The starting design is a nanobody that sits against the UPF0102 protein CathTA2_2334 from Caldalkalibacillus, with its CDR3 loop running along a target strand and reaching onto a neighboring helix.

Target sequence: MSEWRKWLGSYGEKLVEKRYCAAGFELVERNFRCRTGEIDLIFKKGECLYFVEVRTKSSAAYGTAEESITLRKKATIQKVSQLFLLQRNMTEMHVQYDVVTVYIDTKQKQAWVRRYPHAF

Starting nanobody: EVQVVESGGGLVQPGGSLRLSCAASGFSLSTDGRGIGWYRQAPGNQHERVAIITHSGSTNYPDSVKGRFTISRDNAKNTGYLQMNSLKSEDTAVYYCATFNEFDGFNVLDYWGQGTQVTVSS

Predicted structure:
Amino acid sequence: MSEWRKWLGSYGEKLVEKRYCAAGFELVERNFRCRTGEIDLIFKKGECLYFVEVRTKSSAAYGTAEESITLRKKATIQKVSQLFLLQRNMTEMHVQYDVVTVYIDTKQKQAWVRRYPHAF
Amino acid sequence: EVQVVESGGGLVQPGGSLRLSCAASGFSLSTDGRGIGWYRQAPGNQHERVAIITHSGSTNYPDSVKGRFTISRDNAKNTGYLQMNSLKSEDTAVYYCATFNEFDGFNVLDYWGQGTQVTVSS
């Protein structure tokens, strides 16, 4: 059970990474972690860094209500991203926070991916 | 802006026909190497794939619609079509058009519209 959830989350991040790279984004970091939290994926394109939160579900039915991120989660991502910028000496970069939802239907071998740019 | 808009749904009698359209804008179906799929959902059910056409033009249909439905694409108009013939009451659903790329054995759908209702009166 916990291995299935790990696989599902990892696979969702893999799909999102592939989509961003195919769109011309450069992968900078996967699963950047510090004491205060984690960022799933970090990309660069031009003078902008994109901090991406990936939310993956294995719902058998697509079309569930839109997902939102809690204020606490937004604050955590923003704190971790600032630490990343400092550690990499990139504080001059423009910053964008994206959310990507992934619904995986393993039975039909389909994944429904929706990107929410500028999510916060 | 990138979007996909479905149209052509409506009310039809059993045995009738409808042609659905799937207009893409903000990206090119052909130059981006995308396939087109039609999916349907009746209340209380999961999405069912009813037709796909790959970038190369290969088509696939489940047995439930094979011989009755035909998917096509017109790359010059950036549009996909679903011709539905010999419609049955069980074809009643909201029909969605989605674009996809293939990754690791999965069709990864990233653009789809709000759907178009098809109702086949019994």

Residues are numbered sequentially along each chain, without an antibody scheme. Every structure and outcome here is computed rather than measured.

The binder's N107 and L109 form backbone hydrogen bonds with target strand residues K109, A111 and V113. Binder F103 and D104 rest on the helix, F106 lies between helix and strands, and D110 makes a salt bridge with target R19. Framework residues Y39, H47 and W112 gather around the target's own W112. Each step mutates the best design so far, the incumbent.

Q: What do F103Y and G105D do together?

A: They are predicted to impair binding severely. Binder F103 lies against target K14, L15 and K18, while G105 grazes target K109. The variant has no reliable pose, so its contacts cannot tell us whether the added hydroxyl or the replaced glycine is responsible.

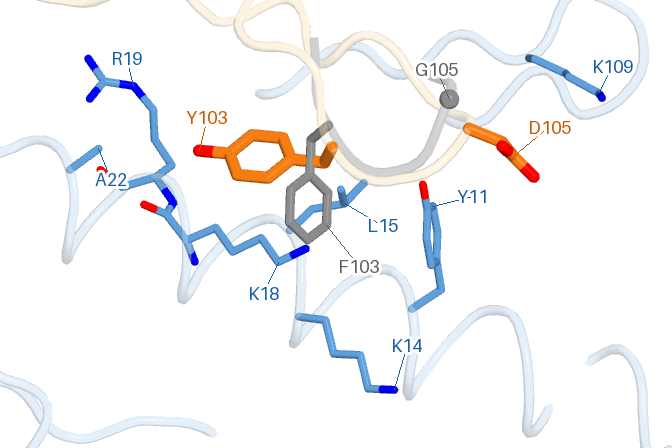
F103Y and G105D near target K14, L15, K18 and K109, with old side chains gray, new ones orange and target residues blue. Here and below, any dashes link polar atoms that lie close in one sampled model; the text counts only contacts that most of the models share.

Q: How about V108Y with Y111E?

A: The calculation strongly disfavors the pair. Binder V108 lightly touches target L15, R19, A111 and V113, and Y111 brushes R19. Tyrosine may be too large for the valine's space, but no dependable pose emerges to show this.

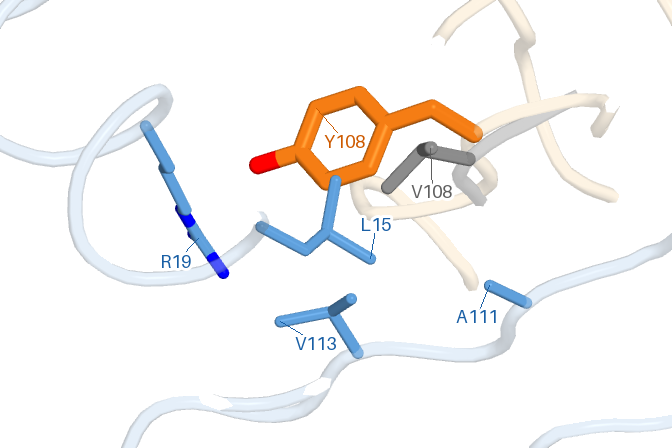
V108Y among target L15, R19, A111 and V113.

Q: What happens with D104W alone?

A: By the model, the nanobody becomes far less likely to bind. The aspartate rests against target Y11, whereas the tryptophan variant cannot be placed with confidence. A bulky, neutral ring probably suits this lysine-bearing helix less than a small acid does.

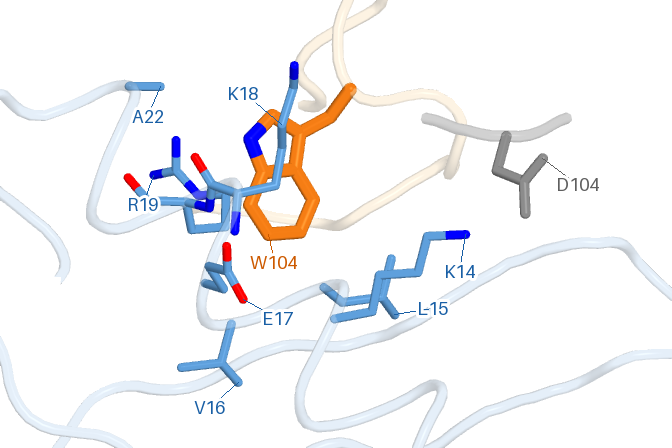
D104W laid onto the incumbent's pose, near target K14, L15 and K18.

Q: And D110A?

A: It is inferior by the score. The aspartate packs against target R19 and pairs with its charge, while alanine only skims target R19 and V113. The missing salt bridge is the likely cost.

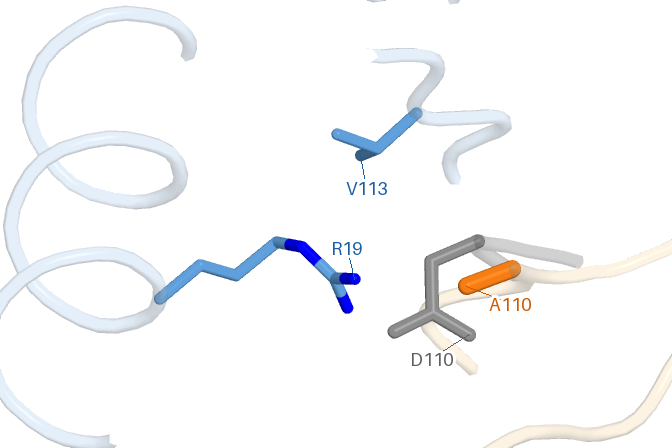
D110A beside target R19 and V113.

Q: What if both acids change, as D104I and D110Y?

A: Predicted binding is greatly impaired. The mutations replace the side chains that meet target Y11 and R19, and no convincing pose remains. Removing two negative charges beside a positively charged helix is a plausible cause.

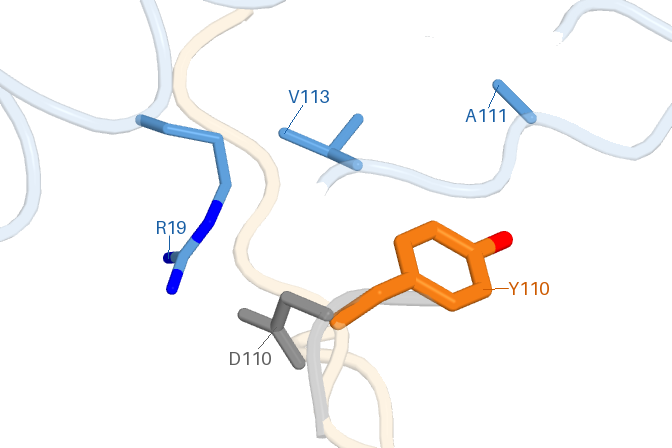
D110Y laid onto the incumbent's pose, near target R19, A111 and V113.

Q: How does D104E fare?

A: It is predicted to improve binding and joins the incumbent. Glutamate keeps the contact with target Y11 and adds a salt bridge to target K14, probably because its extra methylene brings the charge within reach. Elsewhere, binder W112 trades packing against target V113 for a hydrogen bond to its backbone.

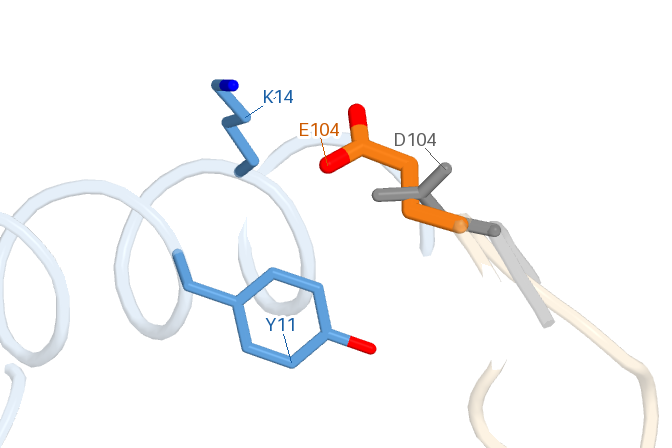
D104E with target Y11 and K14.

Q: What comes of F100I plus N107V?

A: The calculation favors them, and both carry forward. Binder position 100 has no lasting target contact before or after, and V107 keeps the backbone bonds to target K109 and A111. The contacts do not explain the gain, though valine's preference for strands could contribute.

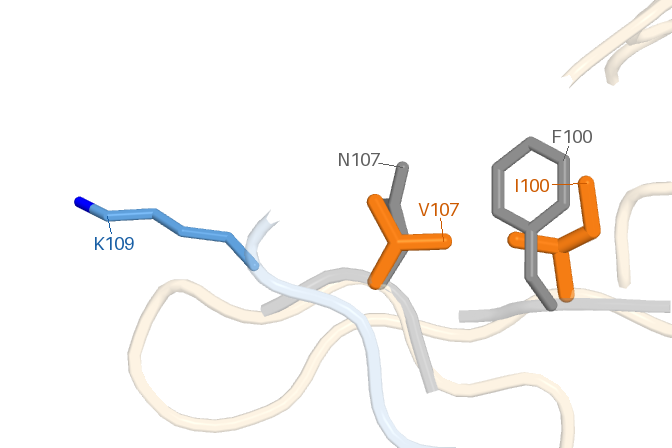
N107V and F100I, with target K109.

Q: Where do T31S and N101Y lead?

A: To a design that is superior by the score and becomes the incumbent. Neither original residue holds a target contact, nor does S31 in CDR1. Y101, however, lies against target K18, and the salt bridge from binder D110 to target R19 reappears. A ring against lysine's hydrocarbon stem may help, but neither mutation is tested alone.

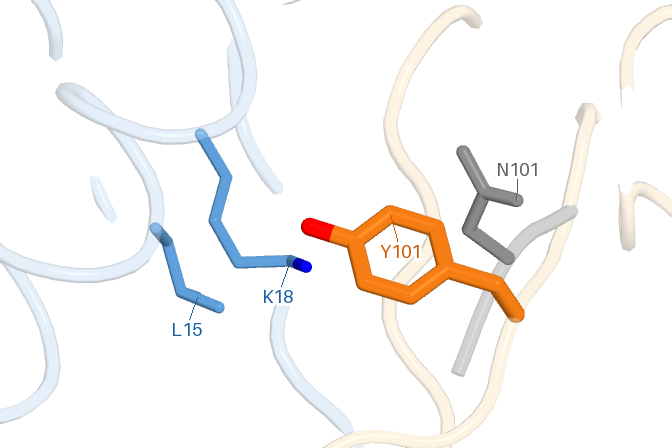
N101Y beside target L15 and K18.

Q: What is the effect of F106Y?

A: Predicted binding is essentially unchanged, and the incumbent keeps F106. Phenylalanine nestles among target W7, Y11, I104, T106, K109 and Q110, and tyrosine retains all but Y11. The site seems to accept the hydroxyl without rewarding it.

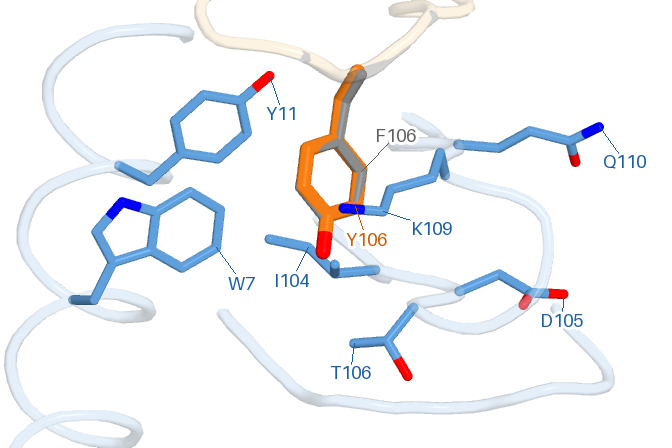
F106Y among target W7, Y11, I104, T106, K109 and Q110.

Q: How about F106D with D110V?

A: This variant is far less likely to bind, by the model, and has no trustworthy pose. One mutation swaps the ring beside target W7, Y11 and I104 for a charge, and the other removes the acid paired with target R19. Either could be costly.

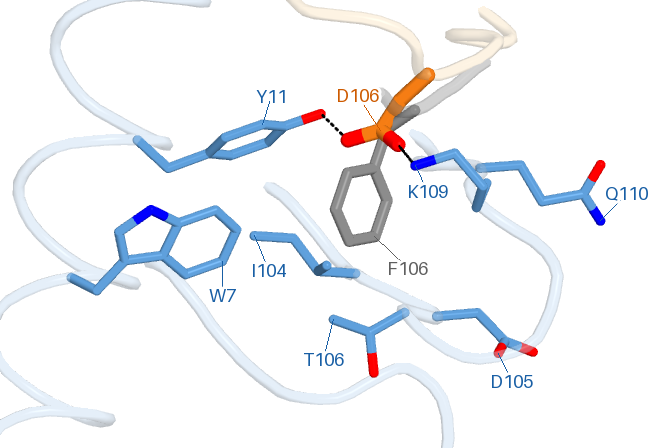
F106D near target W7, Y11, I104 and K109.

Q: What do F106L and V108I bring?

A: They are predicted to impair binding. Of the phenylalanine's partners, leucine keeps only target Y11 and K109. Isoleucine adds target Y11 to the valine's contact with L15, while binder G113 loses its backbone hydrogen bond to target R114. The cost cannot be assigned to either mutation.

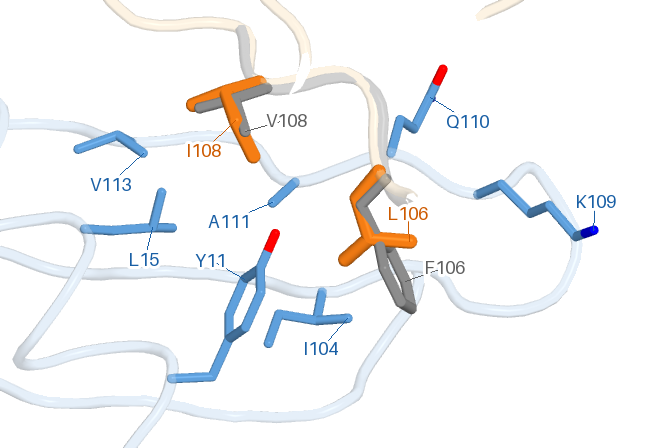
F106L and V108I with target Y11, L15, I104 and K109.

Q: And F106L paired with F103L?

A: The score is about level, so the incumbent stays. L103 keeps target Y11 and K14 but lets go of L15 and K18, and L106 reaches only target W7, Y11 and K109. The thinner contacts do not explain the tie, which suggests that leucine is tolerable and that V108I may have contributed to the previous loss.

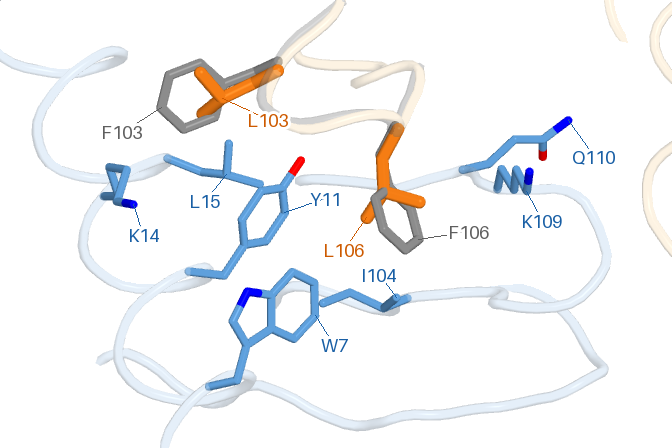
F103L and F106L near target W7, Y11, K14, L15 and K109.

Q: What does V107P do?

A: It is heavily disfavored by the calculation. Valine's backbone bonds to target K109 and A111, whereas proline keeps only the A111 bond, despite packing against target K109 and Q110. Proline has no amide hydrogen to donate, which likely disrupts the strand pairing. The bridge from binder E104 to target K14 also disappears.

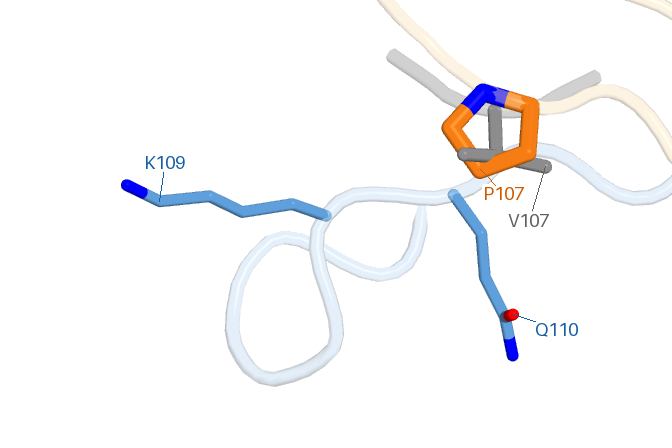
V107P beside target K109 and Q110.

Q: How do Y101H and F106W compare with the incumbent?

A: They are inferior by the score. Histidine replaces packing against target K18 with a hydrogen bond, and tryptophan adds target W4 and D105 to the phenylalanine's partners. Binder D110 loses its salt bridge to target R19, however, which may outweigh the broader contact.

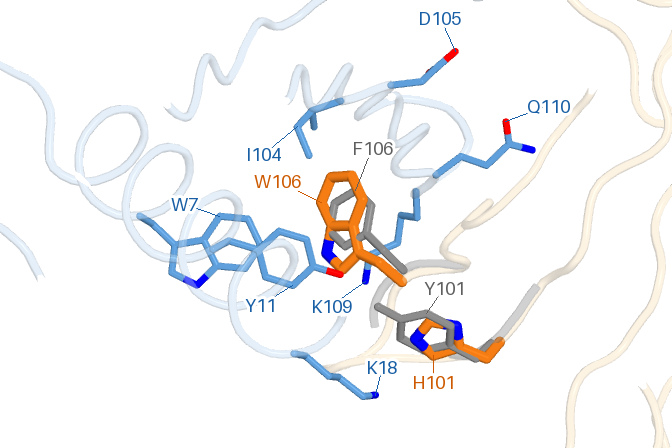
Y101H and F106W with target W7, Y11, K18, I104 and D105.

Q: What about Y101D with L109Y?

A: The model makes binding much less likely. D101 trades packing for a salt bridge with target K18, and Y109 preserves the leucine's backbone bonds and its contacts with target Q110 and W112. The damage may lie elsewhere: binder H47, D110 and W112 lose hydrogen bonds to target Q108, R19 and V113, respectively.

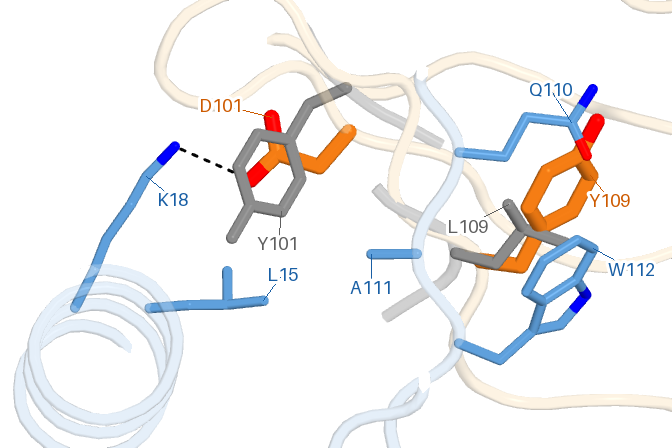
Y101D and L109Y near target K18, Q110, A111 and W112.

Q: What follows from Y111K?

A: Predicted binding is sharply impaired. In the incumbent, the tyrosine leans on target R19, while lysine finds no stable contact, perhaps because the like charges repel. The framework's contacts also shift, with binder Y39 and H47 both leaving target W112.

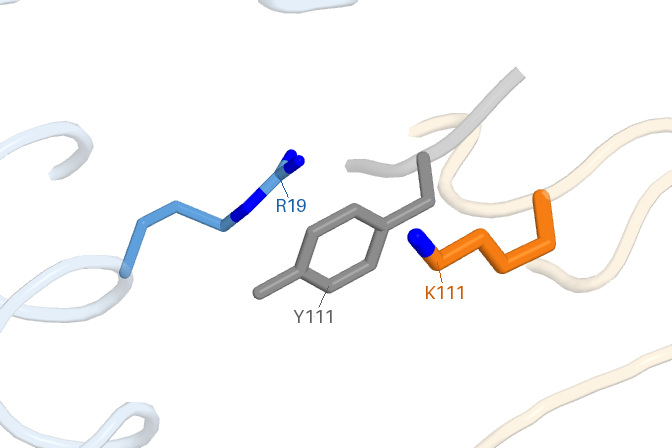
Y111K beside target R19.

Q: And Y101D combined with F106Y?

A: The calculation disfavors it. Y106 keeps all the phenylalanine's partners, and D101 exchanges ring packing for salt bridges to target K18 and R19. Yet R19 loses its contact with binder Y111 and its hydrogen bond to the D110 backbone, and now lies near the binder's positive R34. That rearrangement may cost more than the new bridges return.

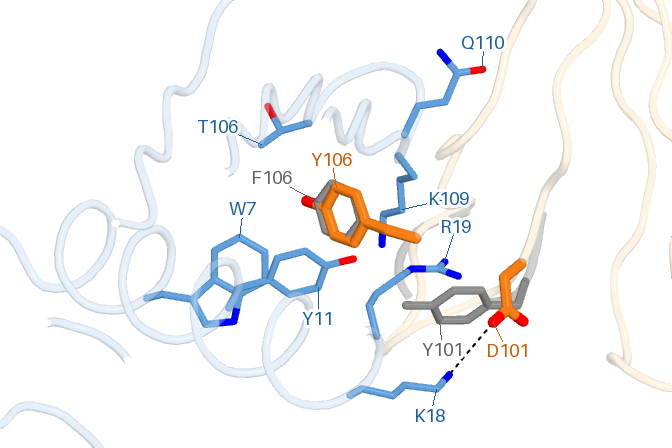
Y101D and F106Y with target W7, Y11, K18, R19 and K109.

The best design overall carries T31S, F100I, N101Y, D104E and N107V, and is far superior to the start by the score, with a confidently predicted interface.

Final nanobody: EVQVVESGGGLVQPGGSLRLSCAASGFSLSSDGRGIGWYRQAPGNQHERVAIITHSGSTNYPDSVKGRFTISRDNAKNTGYLQMNSLKSEDTAVYYCATIYEFEGFVVLDYWGQGTQVTVSS

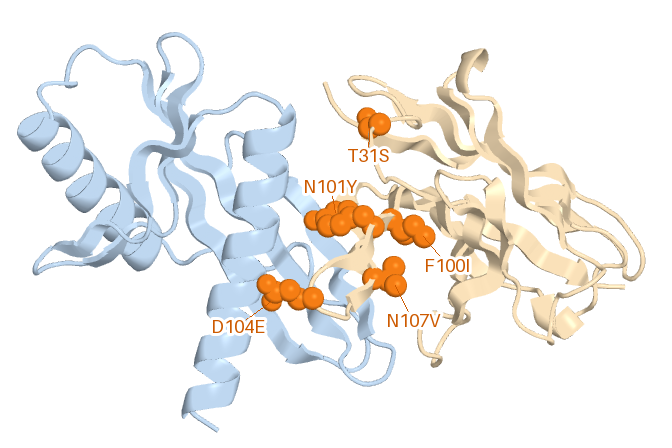
The whole final complex, with the target pale blue, the binder pale orange and side chains that differ from the start as orange spheres.

Against this target, the predictions favor a CDR3 that pairs with the strand at K109, A111 and V113 through binder positions 107 and 109, here valine and leucine. Framework Y39, H47 and W112 pack alongside, though no step mutates them. Facing the helix, the favored binder offers acids, with E104 reaching target K14 and D110 meeting target R19, and tyrosines at 101 and 111 that lie against target K18 and R19. Binder positions 103 and 106 suit hydrophobic side chains: phenylalanine serves at both, while a pair of leucines, or tyrosine at 106, does about as well.

The single mutations argue against proline at 107, lysine at 111 and giving up either acid. Larger residues at 108 or 109 and aspartate at 101, 105 or 106 also deserve caution, although each appears only in disfavored pairs. In these models, a new contact or salt bridge is no guarantee of progress, especially when the existing arrangement around target R19 is disturbed.